Minibinder design against a peptide chain release factor-like protein

An aspartate marked the binding site on the target, a peptide chain release factor-like protein from Akkermansiaceae. Its negative charge sat on a helix, beside a largely nonpolar surface of valine, proline and leucines. All structures here were modelled, and computation rather than measurement decided whether a change strengthened, weakened or preserved binding.

Target sequence, possibly a single domain: MPVSPEKLQKLQEMMQRLGVHKNDLEEKFVRGSGKGGQKVNKTNNCVYLTHVPSGIVIRCHCEREREINRYLARRTLCEELDHRLNGAPSPRQLELKRARKRGGQPRSCSITQRKMDAGGEDA

Starting minibinder, 86 residues: SPFEKYKGESEEEVGERYIVYPLRLGAPPREIVEQLLKVVERKYPGVSKKEFLRMQIEYFKKKPGMEEIVKLLEEKLKEVEEEEAQ

This is the structural model for those sequences.
């Protein structure tokens, strides 16, 4: 199910407002770790998105479709930056509100911080 | 400009995105300067680190409140100059 053009337009406007340039985004796609050890996710649907100026890393595997996860990762990044820079509600607060409105469970992207001294991962 | 072959990029824009932006987010200045050089190495191959650092120092010397960043850039420039002399 594709992301609606209205959602994509709003995301583009948010990225512009927050100074998120697409040249500063690094993105890779991996297979998600399915519970039960299955290989059901053959399309590398899990999205890792890094915003290099901030060091924020988003891991998103909320949906089956990669393009939806790409959108969710970018929205989460923008919400996190808006929270840090402008005091807007956090991504978690916004997702809890959206989940209440639709009557479902929150969709959770992982948010971490890449550091210069995180070389343990590279060693 | 050392960024002439990277259309749409300038040393000022790179400085704003990779120095000023992370400062607004509260990143430690020393980490900012280290990350900056990794960005240059990866995204802008062929850009002289010495020339880039000199331009960033000159740009940020004119800005109030950037004294710690300038000091760290000057320290990094000395390190790079010493490495290239060996």
């Amino acid at each position: 199910m594709p992301v609606s053009p209205e959602k994509l337009q709003k995301l583009q406007e948010m990225m512009q407002r927050l100074g998120v340039h697409k040249n500063d985004l690094e993105e890779k796609f991996v297979r998600g770790s399915g519970k039960g050890g299955q290989k059901v996710n053959k399309t590398n649907n899990c999205v890792y998105l890094t915003h290099v100026p901030s060091g924020i890393v988003i891991r998103c595997h909320c949906e089956r479709e990669r393009e939806i996860n790409r959108y969710l990762a970018r929205r989460t990044l923008c919400e996190e930056l808006d929270h840090r820079l402008n005091g807007a509600p956090s991504p978690r607060q916004l997702e809890l509100k959206r989940a209440r409105k639709r009557g479902g469970q929150p969709r959770s992207c992982s948010i971490t911080q890449r550091k210069m001294d995180a070389g343990g991962e590279d060693a | 400009s050392p960024f002439e072959k990277y259309k749409g990029e300038s040393e000022e824009e790179v400085g704003e995105r990779y120095i000023v932006y992370p400062l607004r987010l509260g990143a430690p200045p020393r980490e900012i300067v280290e990350q900056l050089l990794k960005v240059v190495e990866r995204k802008y191959p062929g850009v002289s680190k010495k020339e880039f650092l000199r331009m960033q120092i000159e740009y940020f010397k004119k800005k109030p409140g950037m004294e710690e960043i300038v000091k760290l850039l000057e320290e990094k420039l000395k390190e790079v100059e010493e490495e290239e002399a060996q």

The binder approached the site with two helices. Each step applied replacements to the working design, meaning the best one so far, and was compared with it.

For the Tyr21Asn variant, binding was expected to be far weaker than the working design's. On the binder's first helix, Tyr21 had hydrogen-bonded to the backbone of target Leu18 and rested against Gly19, His51 and Leu81. With asparagine, no reliable bound arrangement emerged, probably because this short, polar side chain could not cover the same surface.

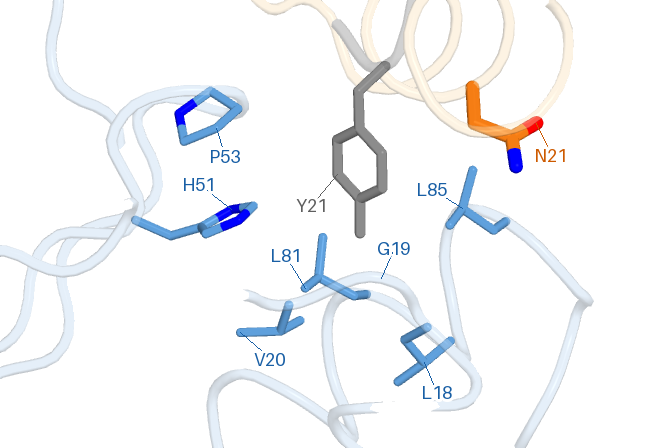
Tyr21Asn near target Leu18, Gly19, His51 and Leu81, with the old side chain gray, the new one orange and target residues blue. In every panel, a dashed line is a polar contact in that particular model; some don't hold up in repeat predictions, and the text doesn't count them.

With Arg42Phe+Lys43Gln, the modelled complex seemed much more loosely bound. On the binder's second helix, Arg42 had formed a salt bridge with target Glu26, and Lys43 a hydrogen bond to the backbone of target Asn23. The variant could not be placed with confidence. Removing both positive charges beside an acidic patch was a plausible cause, though their shares could not be separated.

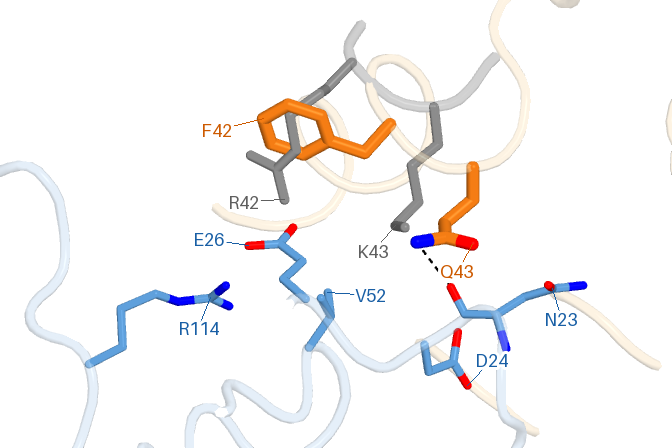
Arg42Phe+Lys43Gln near target Asn23, Asp24 and Glu26.

Arg17Tyr was predicted to be a large regression. Binder Arg17, on the first helix, had lain against target His21 and formed a salt bridge with Asp24, the site's aspartate. Tyrosine left the binding position uncertain, suggesting that a rigid, neutral ring was a poor substitute for a flexible, positive side chain.

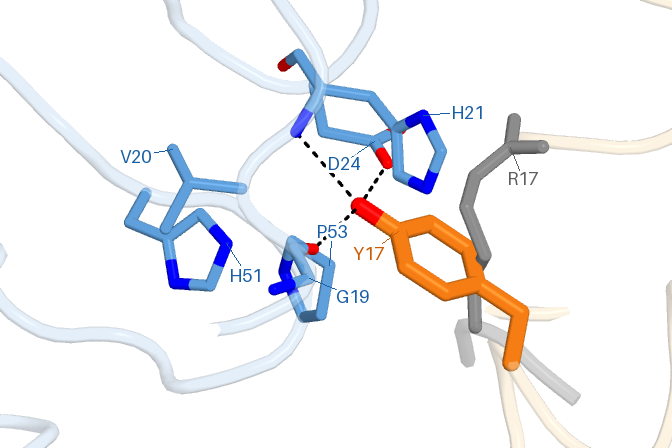
Arg17Tyr near target His21 and Asp24.

For Tyr18Phe, the calculations pointed to stronger binding, and this variant became the working design. Binder Tyr18 had packed against target Asp24, Val52 and Pro53 and hydrogen-bonded to Asp24. Phenylalanine kept the packing without the bond. The ring was apparently what mattered, and the hydroxyl may not have repaid the cost of shedding its water.

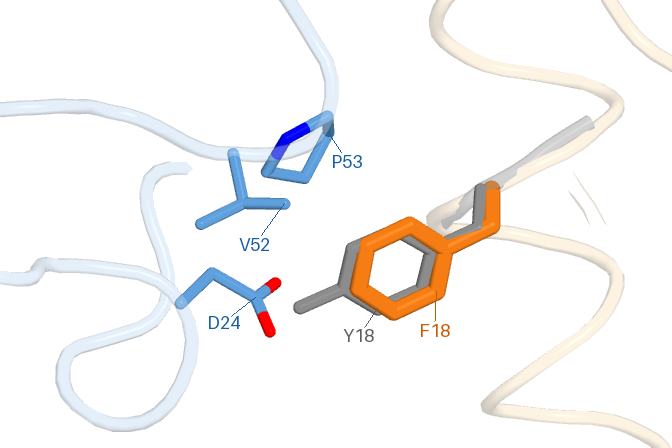
Tyr18Phe near target Asp24, Val52 and Pro53.

With Arg17Lys+Phe18Leu, the predicted complex looked far looser. No dependable model retained the binder's salt bridge to target Asp24 or its packing on Val52 and Pro53. Lysine preserved the charge but lacked arginine's broad hydrogen-bonding head, while leucine was nonpolar but lacked the flat ring. Either difference could have been responsible.

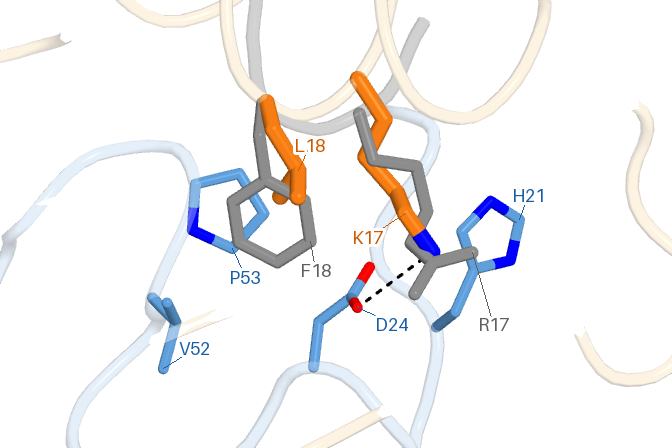
Arg17Lys+Phe18Leu near target His21, Asp24, Val52 and Pro53.

Phe18Glu+Leu25Asp came out as a large step backward in predicted binding. Leu25, late in the binder's first helix, had nestled among target Ser54, Leu81, Arg84 and Leu85. The variant found no convincing fit. Both replacements put negative charges where nonpolar groups had packed, and binder Glu18 would probably also have been repelled by target Asp24.

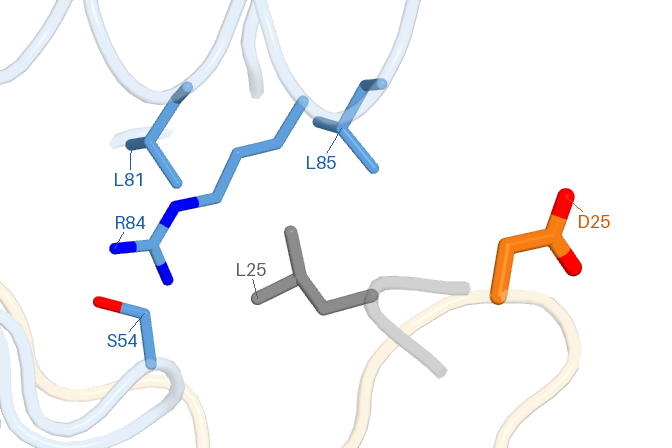
Leu25Asp, overlaid on the earlier design's pose, near target Ser54, Leu81, Arg84 and Leu85.

For Arg24Glu+Gln35Arg, much weaker binding was expected. Binder Arg24 had leaned on target Leu85, while Gln35, on the second helix, had only grazed target Met116 and Asp117. The variant's placement was unreliable. Those modest contacts did not explain so large a loss, though the altered charges may have contributed.

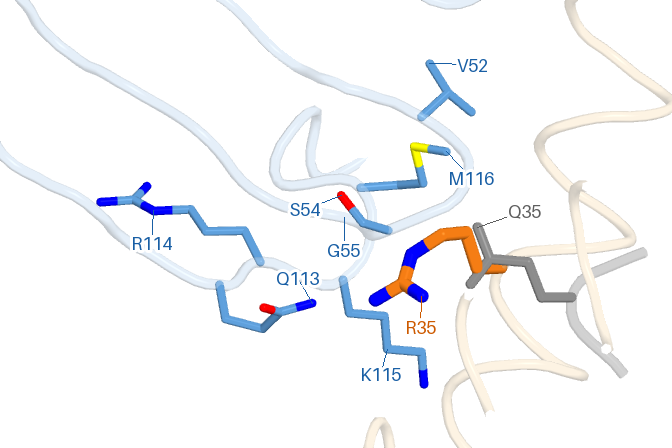
Gln35Arg near target Gln113, Arg114 and Met116.

With Val14Ile+Ala27Tyr, the modelled complex seemed more tightly bound, and both replacements were carried forward. Binder position 14, on the first helix, had no lasting target contact before or after. In the loop between the helices, Ala27 had also lacked one, but Tyr27 packed against target Ser54 and hydrogen-bonded to its backbone and to Gln113. That added reach was the likelier source of the gain, although neither replacement was tested alone.

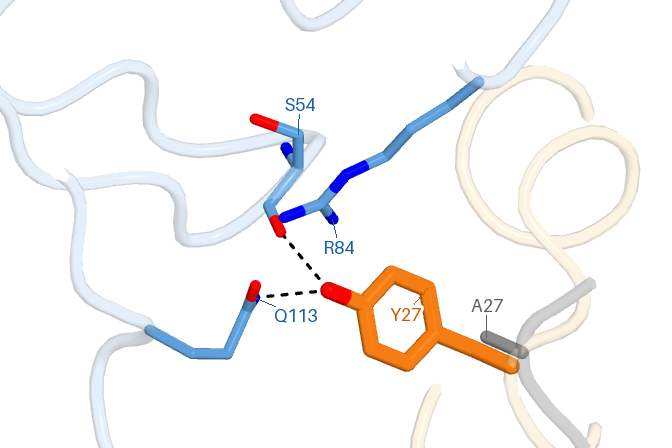
Ala27Tyr near target Ser54, Arg84 and Gln113.

Arg17Leu+Arg24Tyr amounted to a large predicted regression. The binder gave up the arginines that had met target His21, Asp24 and Leu85, and no trustworthy complex resulted. Leucine could offer Asp24 neither a charge nor a hydrogen bond. Since Arg17Tyr alone had done similar damage, position 17 was the stronger suspect.

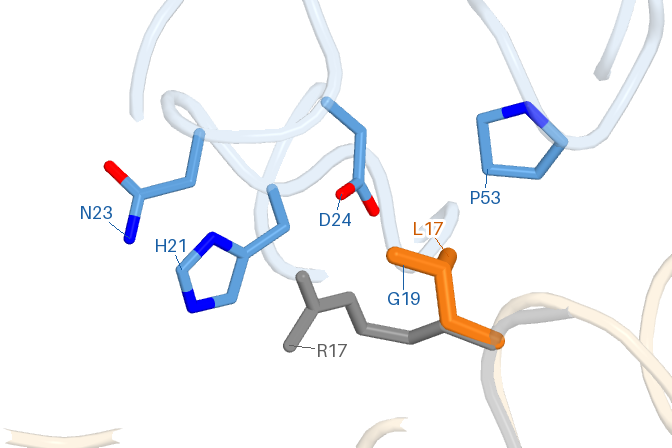
Arg17Leu, overlaid on the earlier design's pose, near target His21 and Asp24.

For Leu25Asp+Tyr27Glu, binding was expected to fall far below the working design's. These binder positions had together covered target Ser54, with Leu25 reaching Leu81, Arg84 and Leu85, and Tyr27 reaching Gln113. The acidic pair yielded no well-defined complex. Any attraction to target Arg84 apparently could not make up for the lost packing.

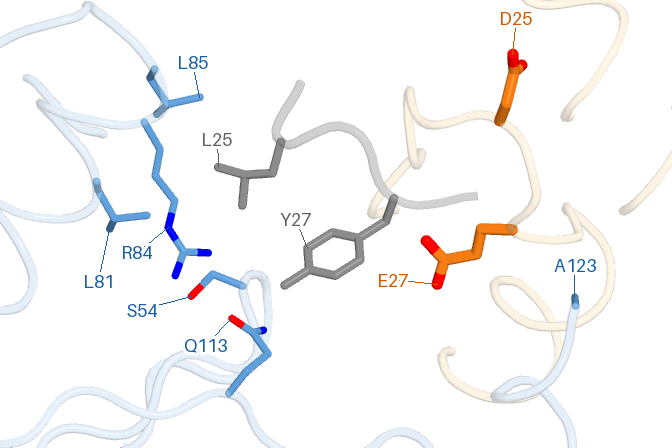
Leu25Asp+Tyr27Glu, overlaid on the earlier design's pose, near target Ser54, Leu81, Arg84, Leu85 and Gln113.

With Arg17Ser+Glu34Asn, the computed complex seemed more loosely bound. Binder Ser17 hydrogen-bonded to target Asp24, but the salt bridge and the packing on His21 disappeared, as did binder Phe18's contact with Asp24. On the second helix, Asn34 brushed target Ala118, where Glu34 had made no regular contact. Serine's hydrogen bond may explain why this loss was milder than the earlier ones involving position 17.

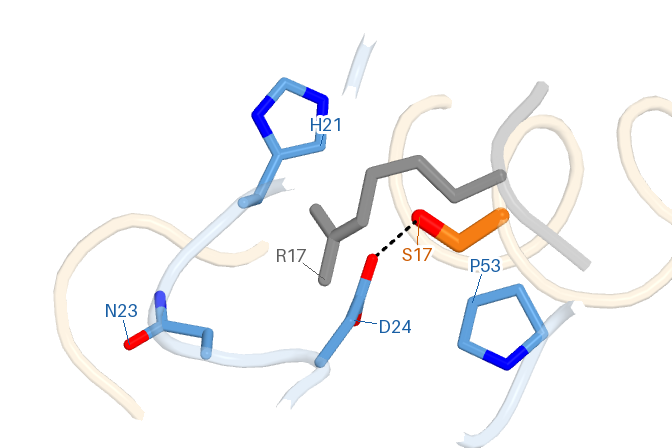
Arg17Ser near target His21, Asn23 and Asp24.

Val33Ile+Leu36Ala was a predicted improvement and became the working design. Both positions lay on the binder's second helix, and neither held a steady target contact before or after, so the contacts did not explain the gain. A change in how the binder's own helices packed was one possibility.

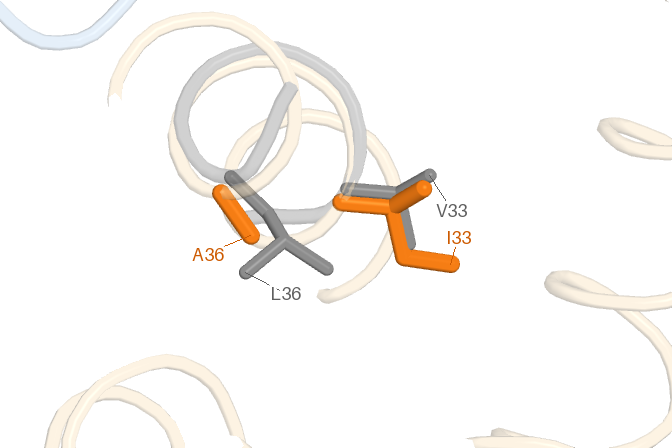
Val33Ile+Leu36Ala, with no target residue close enough to be drawn.

For Val39Phe+Arg42Met, weaker binding was expected. On the binder's second helix, Phe39 packed against target Val52, which Val39 had only skimmed. Met42 made no lasting contact, giving up the salt bridge to target Glu26 along with arginine's unfavorable closeness to target Arg114. The lost bridge may have outweighed both benefits, or the larger ring may itself have fitted poorly.

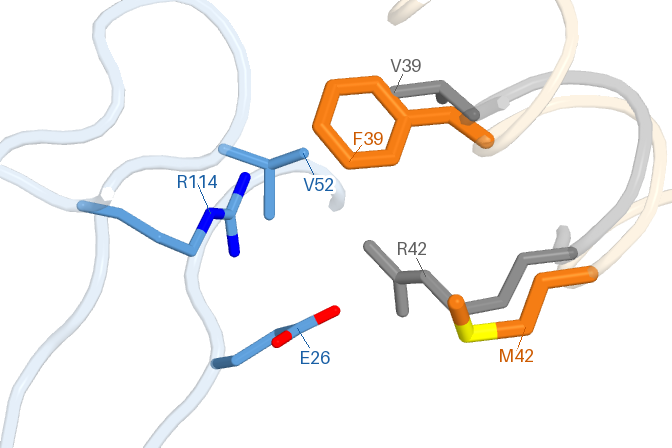
Val39Phe+Arg42Met near target Glu26, Val52 and Arg114.

With Ile33Leu+Val39Tyr, the modelled complex also seemed looser than the working design's. Binder position 33 remained out of steady contact. Tyr39 packed on target Val52, but binder Lys43 lost its hydrogen bond to the backbone of target Asn23. Both variants with a ring at 39 had now fared worse, hinting that bulk there disturbed its neighbors, though each carried another replacement.

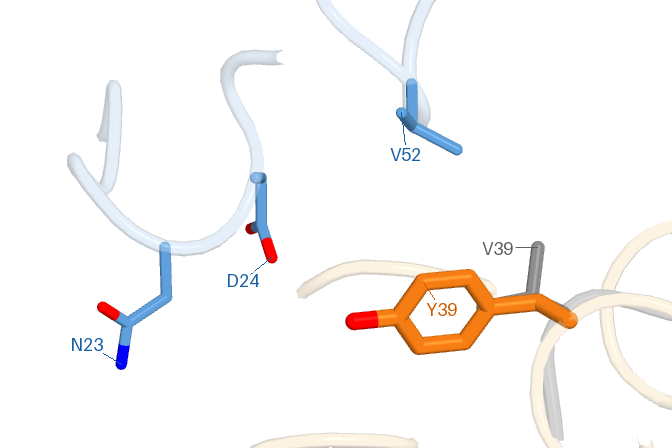
Val39Tyr near target Asn23, Asp24 and Val52.

Leu25Gln+Tyr27Leu was computed to be a large regression, with no clear bound position. Glutamine brought a polar amide to the patch around target Leu81 and Leu85 that binder Leu25 had covered. Leucine at 27 could not reproduce tyrosine's hydrogen bonds to target Ser54 and Gln113, and the ring, by now also resting on Met116, was gone. Both losses probably contributed.

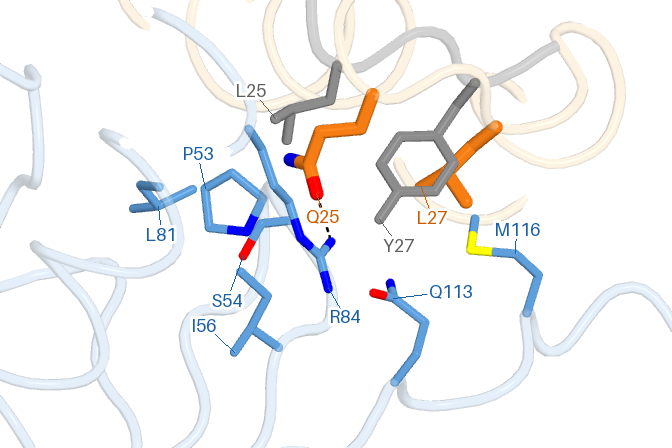
Leu25Gln+Tyr27Leu near target Ser54, Leu81, Arg84, Gln113 and Met116.

For Leu25Lys+Glu34Leu, far weaker binding was expected, and the binder could not be positioned reliably. Binder Glu34 had no stable target contact to lose, which made position 25 the likelier cause. Lysine would have put a positive charge beside target Arg84 and against Leu81 and Leu85. Acidic, neutral polar and basic substitutes for Leu25 had all accompanied large losses.

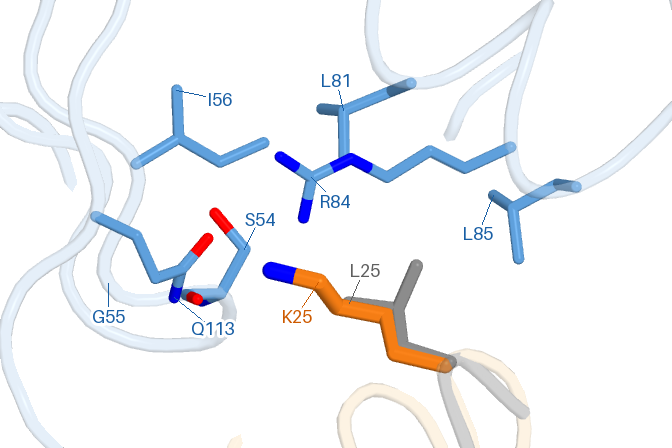
Leu25Lys, overlaid on the earlier design's pose, near target Ser54, Leu81, Arg84 and Leu85.

With Tyr21Met+Arg24Leu, the predicted complex seemed about as tightly bound, and the working design was retained. Binder Met21 kept the packing on target His51 but lost the Leu18 hydrogen bond and the Gly19 contact, while binder Leu24 only grazed target Leu85. A new hydrogen bond from the backbone of binder Gly8 to target His21 may have compensated. Set against Tyr21Asn, this suggested that nonpolar bulk mattered more at 21 than the hydroxyl did.

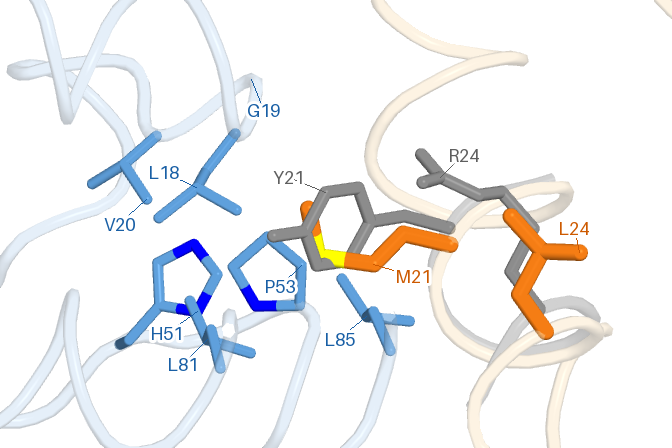
Tyr21Met+Arg24Leu near target Leu18, Gly19, His51 and Leu85.

Arg24Lys+Gln35Asn brought essentially no predicted change and was not carried forward. Binder Lys24 touched target Leu85 more lightly than arginine had, and Asn35 packed on target Met116 as glutamine had. Both replacements preserved the original charge and polarity, which was apparently enough at these positions.

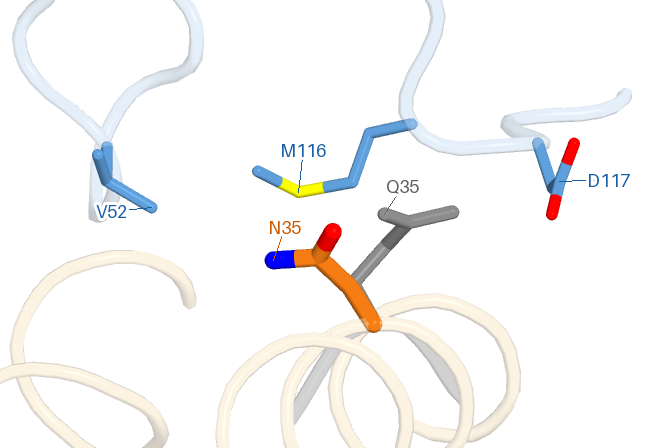
Gln35Asn near target Val52, Met116 and Asp117.

The best design overall carried Val14Ile+Tyr18Phe+Ala27Tyr+Val33Ile+Leu36Ala. It was predicted to bind far better than the start, with a confidently modelled interface. In that model, binder Glu9 also hydrogen-bonded to target Asn23, and binder Lys43 joined Arg42 in pairing with target Glu26.

Final sequence: SPFEKYKGESEEEIGERFIVYPLRLGYPPREIIEQALKVVERKYPGVSKKEFLRMQIEYFKKKPGMEEIVKLLEEKLKEVEEEEAQ

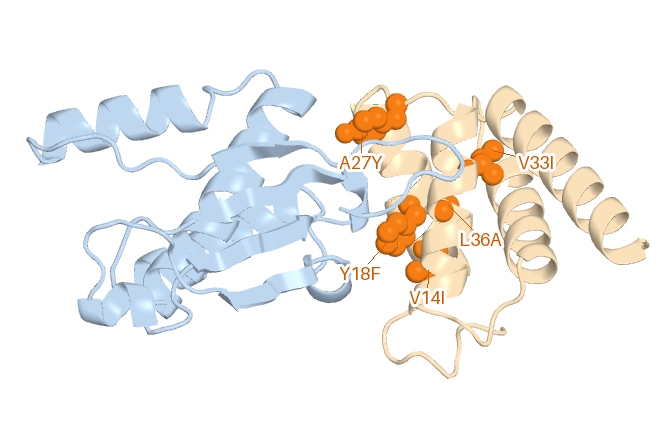
The whole final complex, with the target pale blue, the binder pale orange and side chains that differ from the start as orange spheres.

The predictions favored a nonpolar center on the binder's first helix: phenylalanine at 18 against target Val52 and Pro53, a sizeable side chain such as tyrosine or methionine at 21 against target His51, and leucine at 25 against target Leu81 and Leu85. Around that center, they favored arginine at 17 for target Asp24, positive residues at 42 and 43 near target Glu26, and tyrosine at 27 reaching target Ser54 and Gln113. Binder positions 24 and 35 tolerated some variation, and the pairing of Ile33 with Ala36 was preferred despite lacking steady target contacts.

The predictions argued against replacing binder Arg17 or putting asparagine at 21. On the less direct evidence of paired replacements, they also disfavored charged or polar residues at 25, glutamate or leucine at 18 or 27, aromatic rings at 39, loss of the positive charge at 42, and the combination of Glu24 with Arg35.